The target is a bacterial formaldehyde-activating enzyme.

Target sequence: MYIGEAFVGSGPNAAHINVFIGPKDGPVGTAIASSVAAPRMGYIPFMVIHKPNVPVKPATLFSAKADLRGDTHSNMTWGPAQAGIAKAVYECTQESVLPREAEDNWAIIAGVWVNWEADDADLIYSHNHEAMRLAITRAMNHLPSKEEIKAANDDPGNPFYTPKLE

Starting nanobody, numbered sequentially along the chain: EVQVVESGGGLVQPGGSLRLSCAASGFPRGFSMVTIGWYRQAPGNQHERVAIIYVSGSTYYPDSVKGRFTISRDNAKNTGYLQMNSLKSEDTAVYYCATEETYTGPGGPAYWGQGTQVTVSS

Predicted starting complex, target first:
């Protein structure tokens, strides 16, 4: 199982995606089947599509990380965020970031955060497209590297907190 | 320390072209790990995003400049570029290069240049 993470952009239209990638008959496939068969209260995960009746390959489950709030947030989530992810999955397959056998034999779970204040559909599309490409690429290349982790420990921080180092 | 410096602004006639440069250095993880954006501000207005180039090389343009402006980057030279063609009077503004090394929070790009003036006038 491959695991990746990416964050792209800033402000209310930023994208944050986690991915879990692997064979359909492994842990990823089991988790997809369980999520669809017994969805949690408040939201329903769905398969990512290019267009109606044309799901992406590898099969990709969209799992929203923020509860849906009203029409605008729901439309941003199901519309441009999904569309950006669909484009990224296709590109990673064509560019051999994902192996050829993955199309029919692997699956992806995408944990996708869309800010409740999101207000720019084209930017949501653009940011989620980039974030999904980065997340897949990093997963398949086992990134971050040990060197990257060491460097980040010396200069840590996240959007809400920067540790004070001695 | 991070430094961001724009250049290439000036006076140009409608229909003309300009190429802006953004020299950026001092990033802990290097320039190649940085998203580059071009922004503009006319007097009395808020900043308007006019182009983004991501780490992957993917790009974004709003409809107001799509087809006329082209963002690019040269990671070997730590430089981003904005090629502006078919310039109109409404493109008159101060143009800023702004950068994000990693996630910078809800406040927008973390590092901004001082700006370069572009004036489109007949």
């Amino acid at each position: 199982m491959y695991i990746g993470e990416a964050f792209v952009g800033s402000g209310p239209n930023a994208a944050h995606i986690n991915v879990f990638i692997g064979p359909k008959d492994g842990p990823v496939g089991t988790a997809i089947a369980s999520s669809v068969a017994a969805p949690r209260m408040g939201y329903i995960p769905f398969m990512v599509i290019h267009k109606p009746n044309v799901p992406v390959k590898p099969a990709t489950l969209f799992s929203a990380k923020a509860d849906l709030r009203g029409d605008t947030h729901s439309n941003m989530t199901w519309g441009p965020a999904q569309a950006g992810i669909a484009k990224a999955v296709y590109e990673c397959t064509q560019e051999s970031v994902l192996p050829r056998e993955a199309e029919d034999n692997w699956a992806i779970i995408a944990g996708v955060w869309v800010n409740w204040e999101a207000d720019d559909a084209d930017l949501i599309y653009s940011h989620n497209h980039e974030a999904m490409r980065l997340a897949i690429t990093r997963a398949m290349n086992h990134l971050p590297s040990k060197e990257e982790i060491k460097a980040a420990n010396d200069d840590p921080g996240n959007p809400f907190y920067t540790p004070k180092l001695e | 320390e991070v430094q961001v410096v724009e250049s290439g602004g000036g006076l140009v006639q409608p229909g003309g072209s300009l190429r802006l440069s953004c020299a950026a250095s001092g990033f802990p993880r290097g320039f190649s790990m940085v998203t580059i954006g071009w922004y503009r501000q006319a007097p009395g207005n808020q900043h308007e995003r006019v182009a983004i180039i991501y780490v992957s090389g993917s790009t974004y343009y709003p409809d107001s400049v799509k087809g006329r402006f082209t963002i690019s980057r040269d990671n070997a030279k730590n430089t981003g570029y904005l090629q502006m063609n078919s310039l109109k009077s409404e493109d008159t503004a101060v143009y800023y290069c702004a950068t994000e090394e990693t996630y910078t929070g809800p406040g927008g790009p973390a590092y901004w240049g001082q700006g370069t003036q572009v004036t489109v006038s007949s």

All structures and outcomes here come from structure prediction rather than measurement, and real binding may differ.

## Trial 1: Position 60

What does Y60H, in the binder's CDR2, do to the starting design?

Prediction: Computed binding goes down. Y60 rests against D122, L123 and S126 on a target helix, whereas the histidine variant cannot be placed reliably. The smaller ring may cover this patch less well. The starting design remains the current lead.

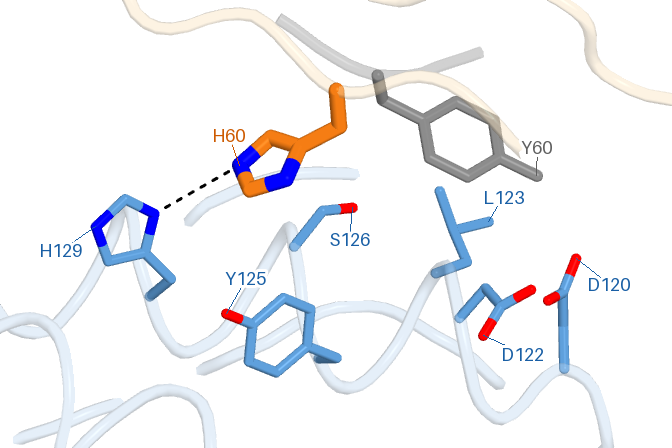
Y60H near target D122, L123 and S126, with the old side chain gray, the new one orange and target residues blue. The close-ups each come from a single predicted structure, whose polar contacts are dashed; only those that persist from model to model count as bonds in the text.

## Trial 2: Position 105

How does G105R in CDR3 fare?

Prediction: It underperforms in silico and is dropped. G105 makes a backbone-to-backbone hydrogen bond with target G11, and with arginine no dependable pose emerges. That close approach may require glycine's small size or flexibility.

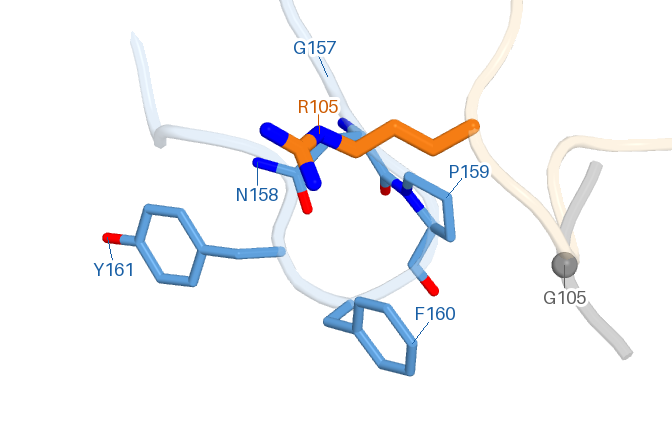
G105R laid onto the earlier pose, near target N158, P159 and F160.

## Trial 3: Threonine at 60

What follows from Y60T in CDR2?

Prediction: Predicted binding is weaker, so Y60 stays. The variant's position on the target is uncertain. Threonine keeps a hydroxyl but probably lacks the reach to replace a ring against target D122, L123 and S126.

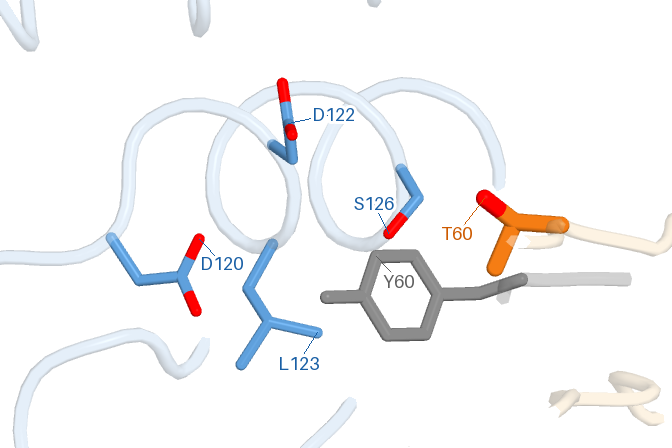
Y60T beside target D122, L123 and S126.

## Trial 4: Position 106

Does P106Y in CDR3 change anything?

Prediction: Computed binding is about the same, and P106 is retained. Proline only grazes target G11, while tyrosine lies against G11, P12, W113 and N115 and hydrogen-bonds to N115. The added contacts do not explain the flat result.

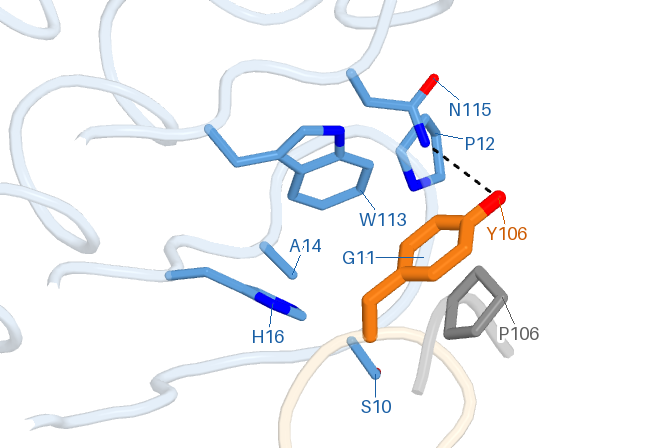
P106Y near target G11, P12, W113 and N115, with the old binder laid onto the new pose.

## Trial 5: Positions 54, 103 and 104

What is the effect of Y54E+Y103I+T104K, spanning CDR2 and CDR3?

Prediction: The combination underperforms in silico and is set aside. In the current lead, Y54 sits against target V8, S126, H127 and E130, hydrogen-bonding to S126 and H127. Binder Y103 meets target F7 and P159, and T104 brushes S10. The variant has no reliable pose. Losing two aromatic rings is a plausible cause, but no single swap can be blamed.

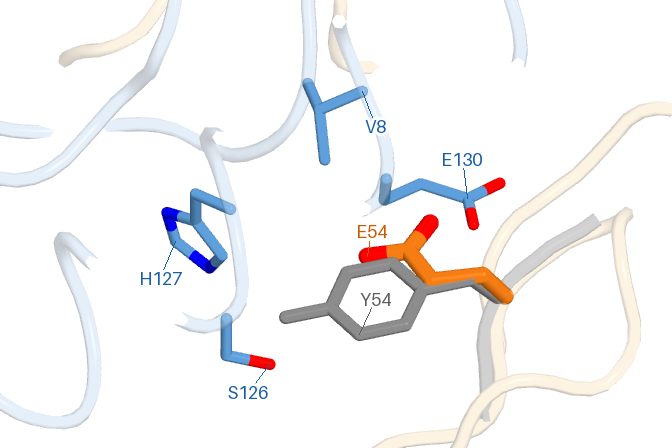
Y54E laid onto the earlier pose, among target V8, S126, H127 and E130.

## Trial 6: Aspartate at 54

What does the CDR2 swap Y54D do on its own?

Prediction: Computed binding goes down, and Y54 stays. Tyrosine spans target strand residue V8 and the helix bearing S126, H127 and E130; with aspartate, the binder's placement is doubtful. The short acid probably leaves that space unfilled and may repel E130.

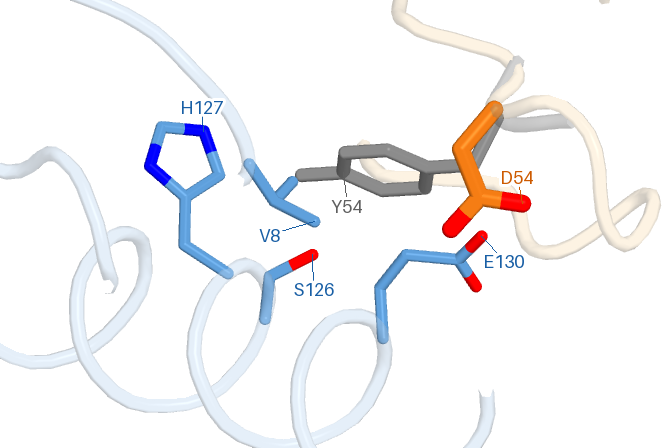
Y54D laid onto the earlier pose, among target V8, S126, H127 and E130.

## Trial 7: Position 103

And Y103Q alone, in CDR3?

Prediction: Predicted binding is weaker, leaving the current lead unchanged. Y103 leans on target F7 and P159, nonpolar surfaces that probably suit a ring better than a polar amide. The glutamine variant yields no trustworthy pose.

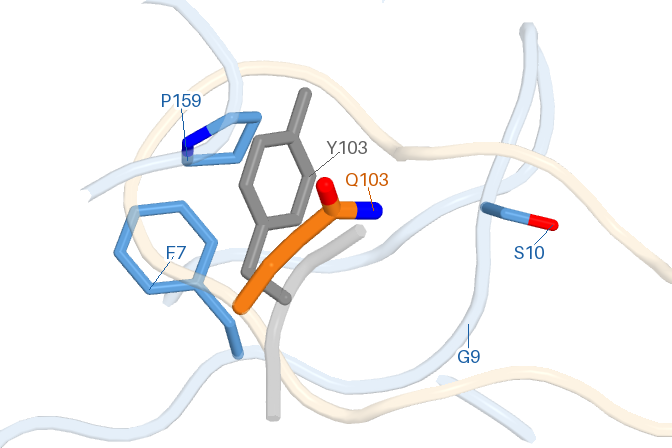
Y103Q beside target F7 and P159.

## Trial 8: Positions 58, 104 and 107

How does S58T+T104G+G107N, across CDR2 and CDR3, compare?

Prediction: It outperforms the starting design in silico and becomes the current lead. Where S58 only skimmed target H129, E130 and R133, T58 hydrogen-bonds to E130. G104 replaces threonine's light touch on target S10 with a backbone hydrogen bond. N107 brushes target G11 and F160, where glycine had no steady contact.

The pose also shifts. Binder framework residue R49 now lies against target D122 and hydrogen-bonds to its backbone. Binder Y54 trades its bond to H127 for one to the S126 backbone, S56 loses its backbone bond to E130, and Y60 leaves D122. Glycine may help CDR3 settle against the target loop, but the swaps cannot be credited separately.

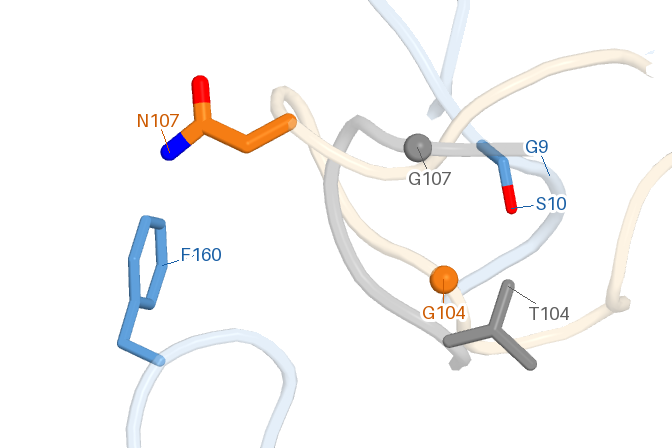
T104G+G107N near target G9, S10 and F160.

## Trial 9: Leucine at 60

What does Y60L do in this shifted pose?

Prediction: Computed binding goes down sharply, and the swap is discarded. Y60 now rests on target S126 and H129 and hydrogen-bonds to H129. The leucine variant cannot be placed with confidence, perhaps because it offers neither a flat ring nor a polar group.

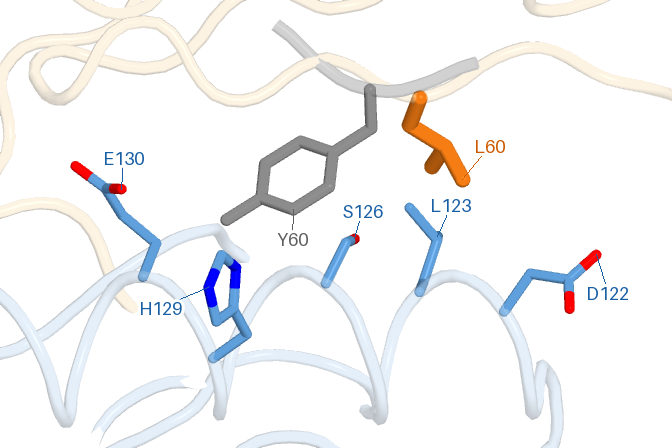
Y60L near target S126, H129 and E130.

## Trial 10: Position 100

What happens with E100T in CDR3?

Prediction: Predicted binding is weaker, so E100 is kept. Glutamate lies along target G9 and S10 and hydrogen-bonds to H127. Threonine, apparently too short to bridge loop and helix, merely grazes S10. Binder Y54 and P106 gain hydrogen bonds to target H127 and G11, respectively, but R49 loses its bond to D122, and E101 and G104 lose theirs to S10.

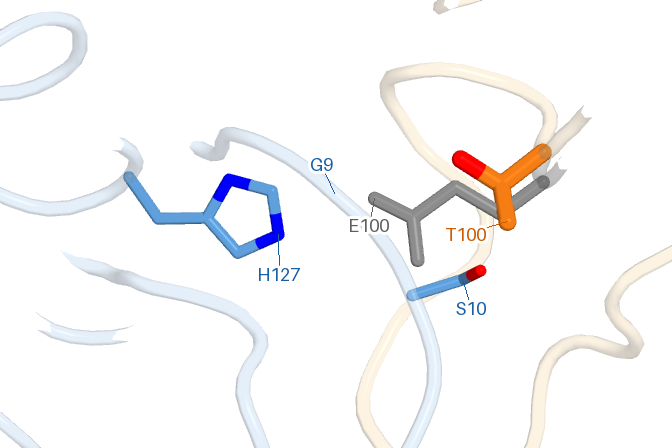
E100T beside target G9, S10 and H127.

## Trial 11: Histidine at 60

How does Y60H fare when made on the current lead?

Prediction: Computed binding goes up, and the swap is carried forward. Histidine keeps tyrosine's contacts with target S126 and H129, including the H129 hydrogen bond, and adds packing against Y125. Binder Y54 also regains its bond to H127. The same swap underperformed in trial 1, so the shifted pose probably gives a compact polar ring more suitable neighbours.

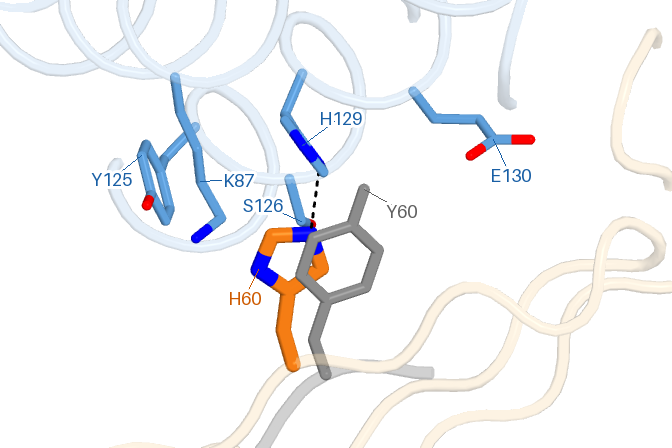
Y60H beside target Y125, S126 and H129.

## Trial 12: Position 102

What comes of T102R in CDR3?

Prediction: The variant underperforms in silico and is not kept. The backbone bond to target G9 survives, but arginine brings a positive charge close to target R138, and binder G104 loses its bond to S10. Repulsion may be unsettling the loop.

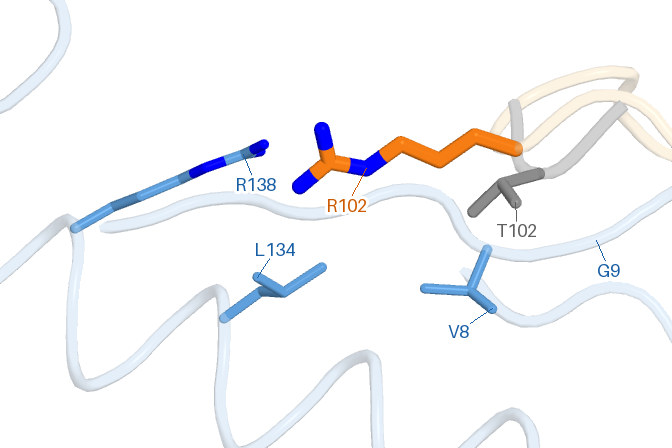
T102R near target G9 and R138.

## Trial 13: Positions 54, 56 and 100

What does Y54T+S56H+E100G do across CDR2 and CDR3?

Prediction: Predicted binding is much weaker, and the current lead stands. The swaps remove the Y54 ring between target V8 and the helix, the S56 hydroxyl at E130, and the E100 side chain that reaches H127. No credible pose remains, and each swap's share of the loss is unknown.

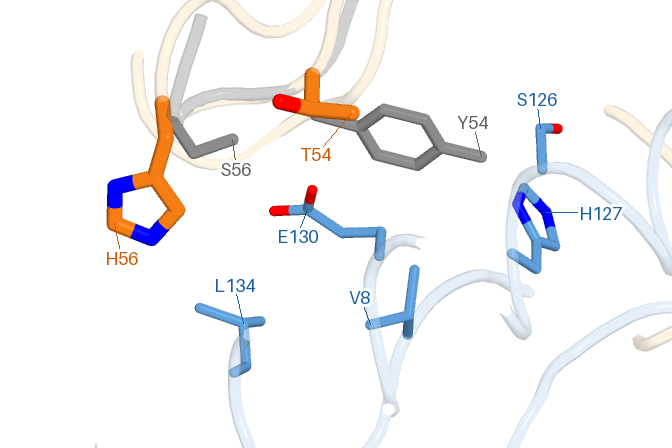
Y54T+S56H laid onto the earlier pose, near target V8, S126, H127 and E130.

## Trial 14: Position 109

How does the design respond to P109K in CDR3?

Prediction: Predicted binding is stronger, making this the current lead. Proline and lysine both make only glancing contact with target S10, so the contacts do not explain the gain.

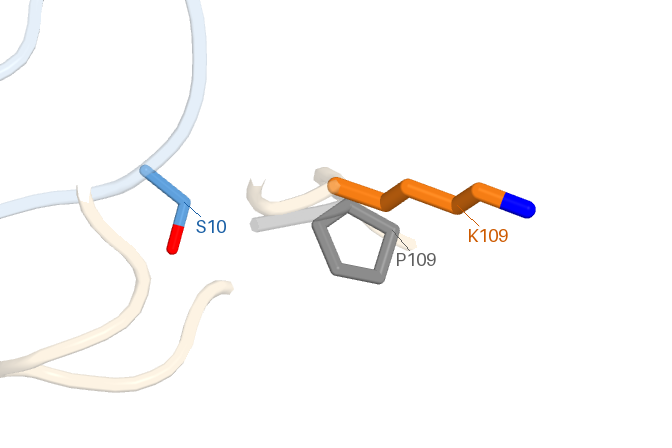
P109K near target S10.

## Trial 15: Arginine at 54

What is the effect of Y54R in CDR2?

Prediction: Computed binding goes down steeply, and Y54 is retained. Tyrosine fits against target V8, S126, H127 and E130 and hydrogen-bonds to both backbone and side chain of S126 and H127. Arginine gives no reliable pose, although it could in principle pair with E130. Together with Y54D, this suggests that the site favors tyrosine's ring and hydroxyl over a charge of either sign.

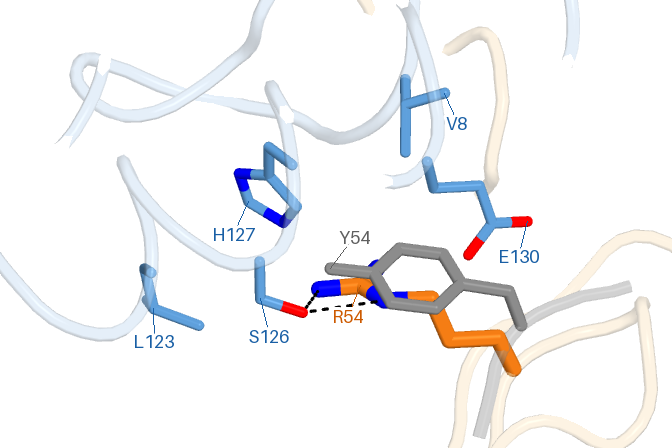
Y54R among target V8, S126, H127 and E130.

## What the predictions favor

The best design carries S58T+Y60H+T104G+G107N+P109K. Its predicted binding is much stronger than the starting design's, with moderate confidence in the modelled interface.

Final sequence: EVQVVESGGGLVQPGGSLRLSCAASGFPRGFSMVTIGWYRQAPGNQHERVAIIYVSGTTHYPDSVKGRFTISRDNAKNTGYLQMNSLKSEDTAVYYCATEETYGGPNGKAYWGQGTQVTVSS

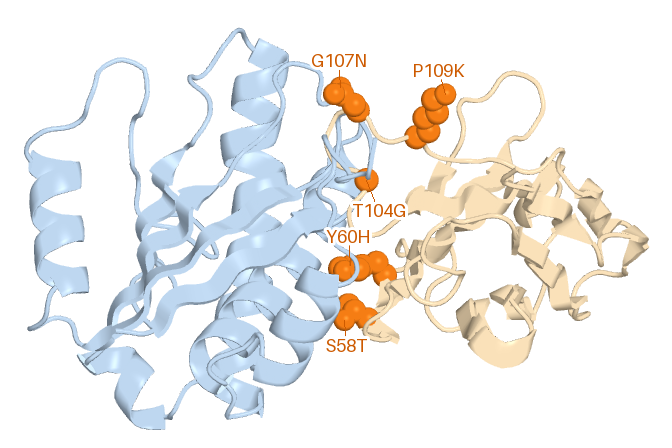
The final complex, with the target pale blue, the binder pale orange and side chains that differ from the start as orange spheres.

Along the target helix, the predictions favor rings that can also hydrogen-bond: tyrosine at binder position 54 and, in the final pose, histidine at 60 against Y125, S126 and H129. Small hydroxyl residues at 56 and 58 bond to target E130, and binder R49 holds D122 and S126, though these positions were not tested alone.

Along the target loop from G9 to G11, CDR3 attaches largely through its backbone, including glycines 104, 105 and 108. The predictions favor glutamate at 100 to reach target H127 and tyrosine at 103 against F7. Proline suffices at 106, against target W113 and F160, and lysine is preferred at 109 for unclear reasons.

They disfavor charged replacements at 54, leucine or threonine at 60, a shorter side chain at 100, positive charge at 102 near target R138, glutamine at 103 and arginine at 105. These preferences can depend on the pose, so a rejected swap may deserve another trial once the binder shifts.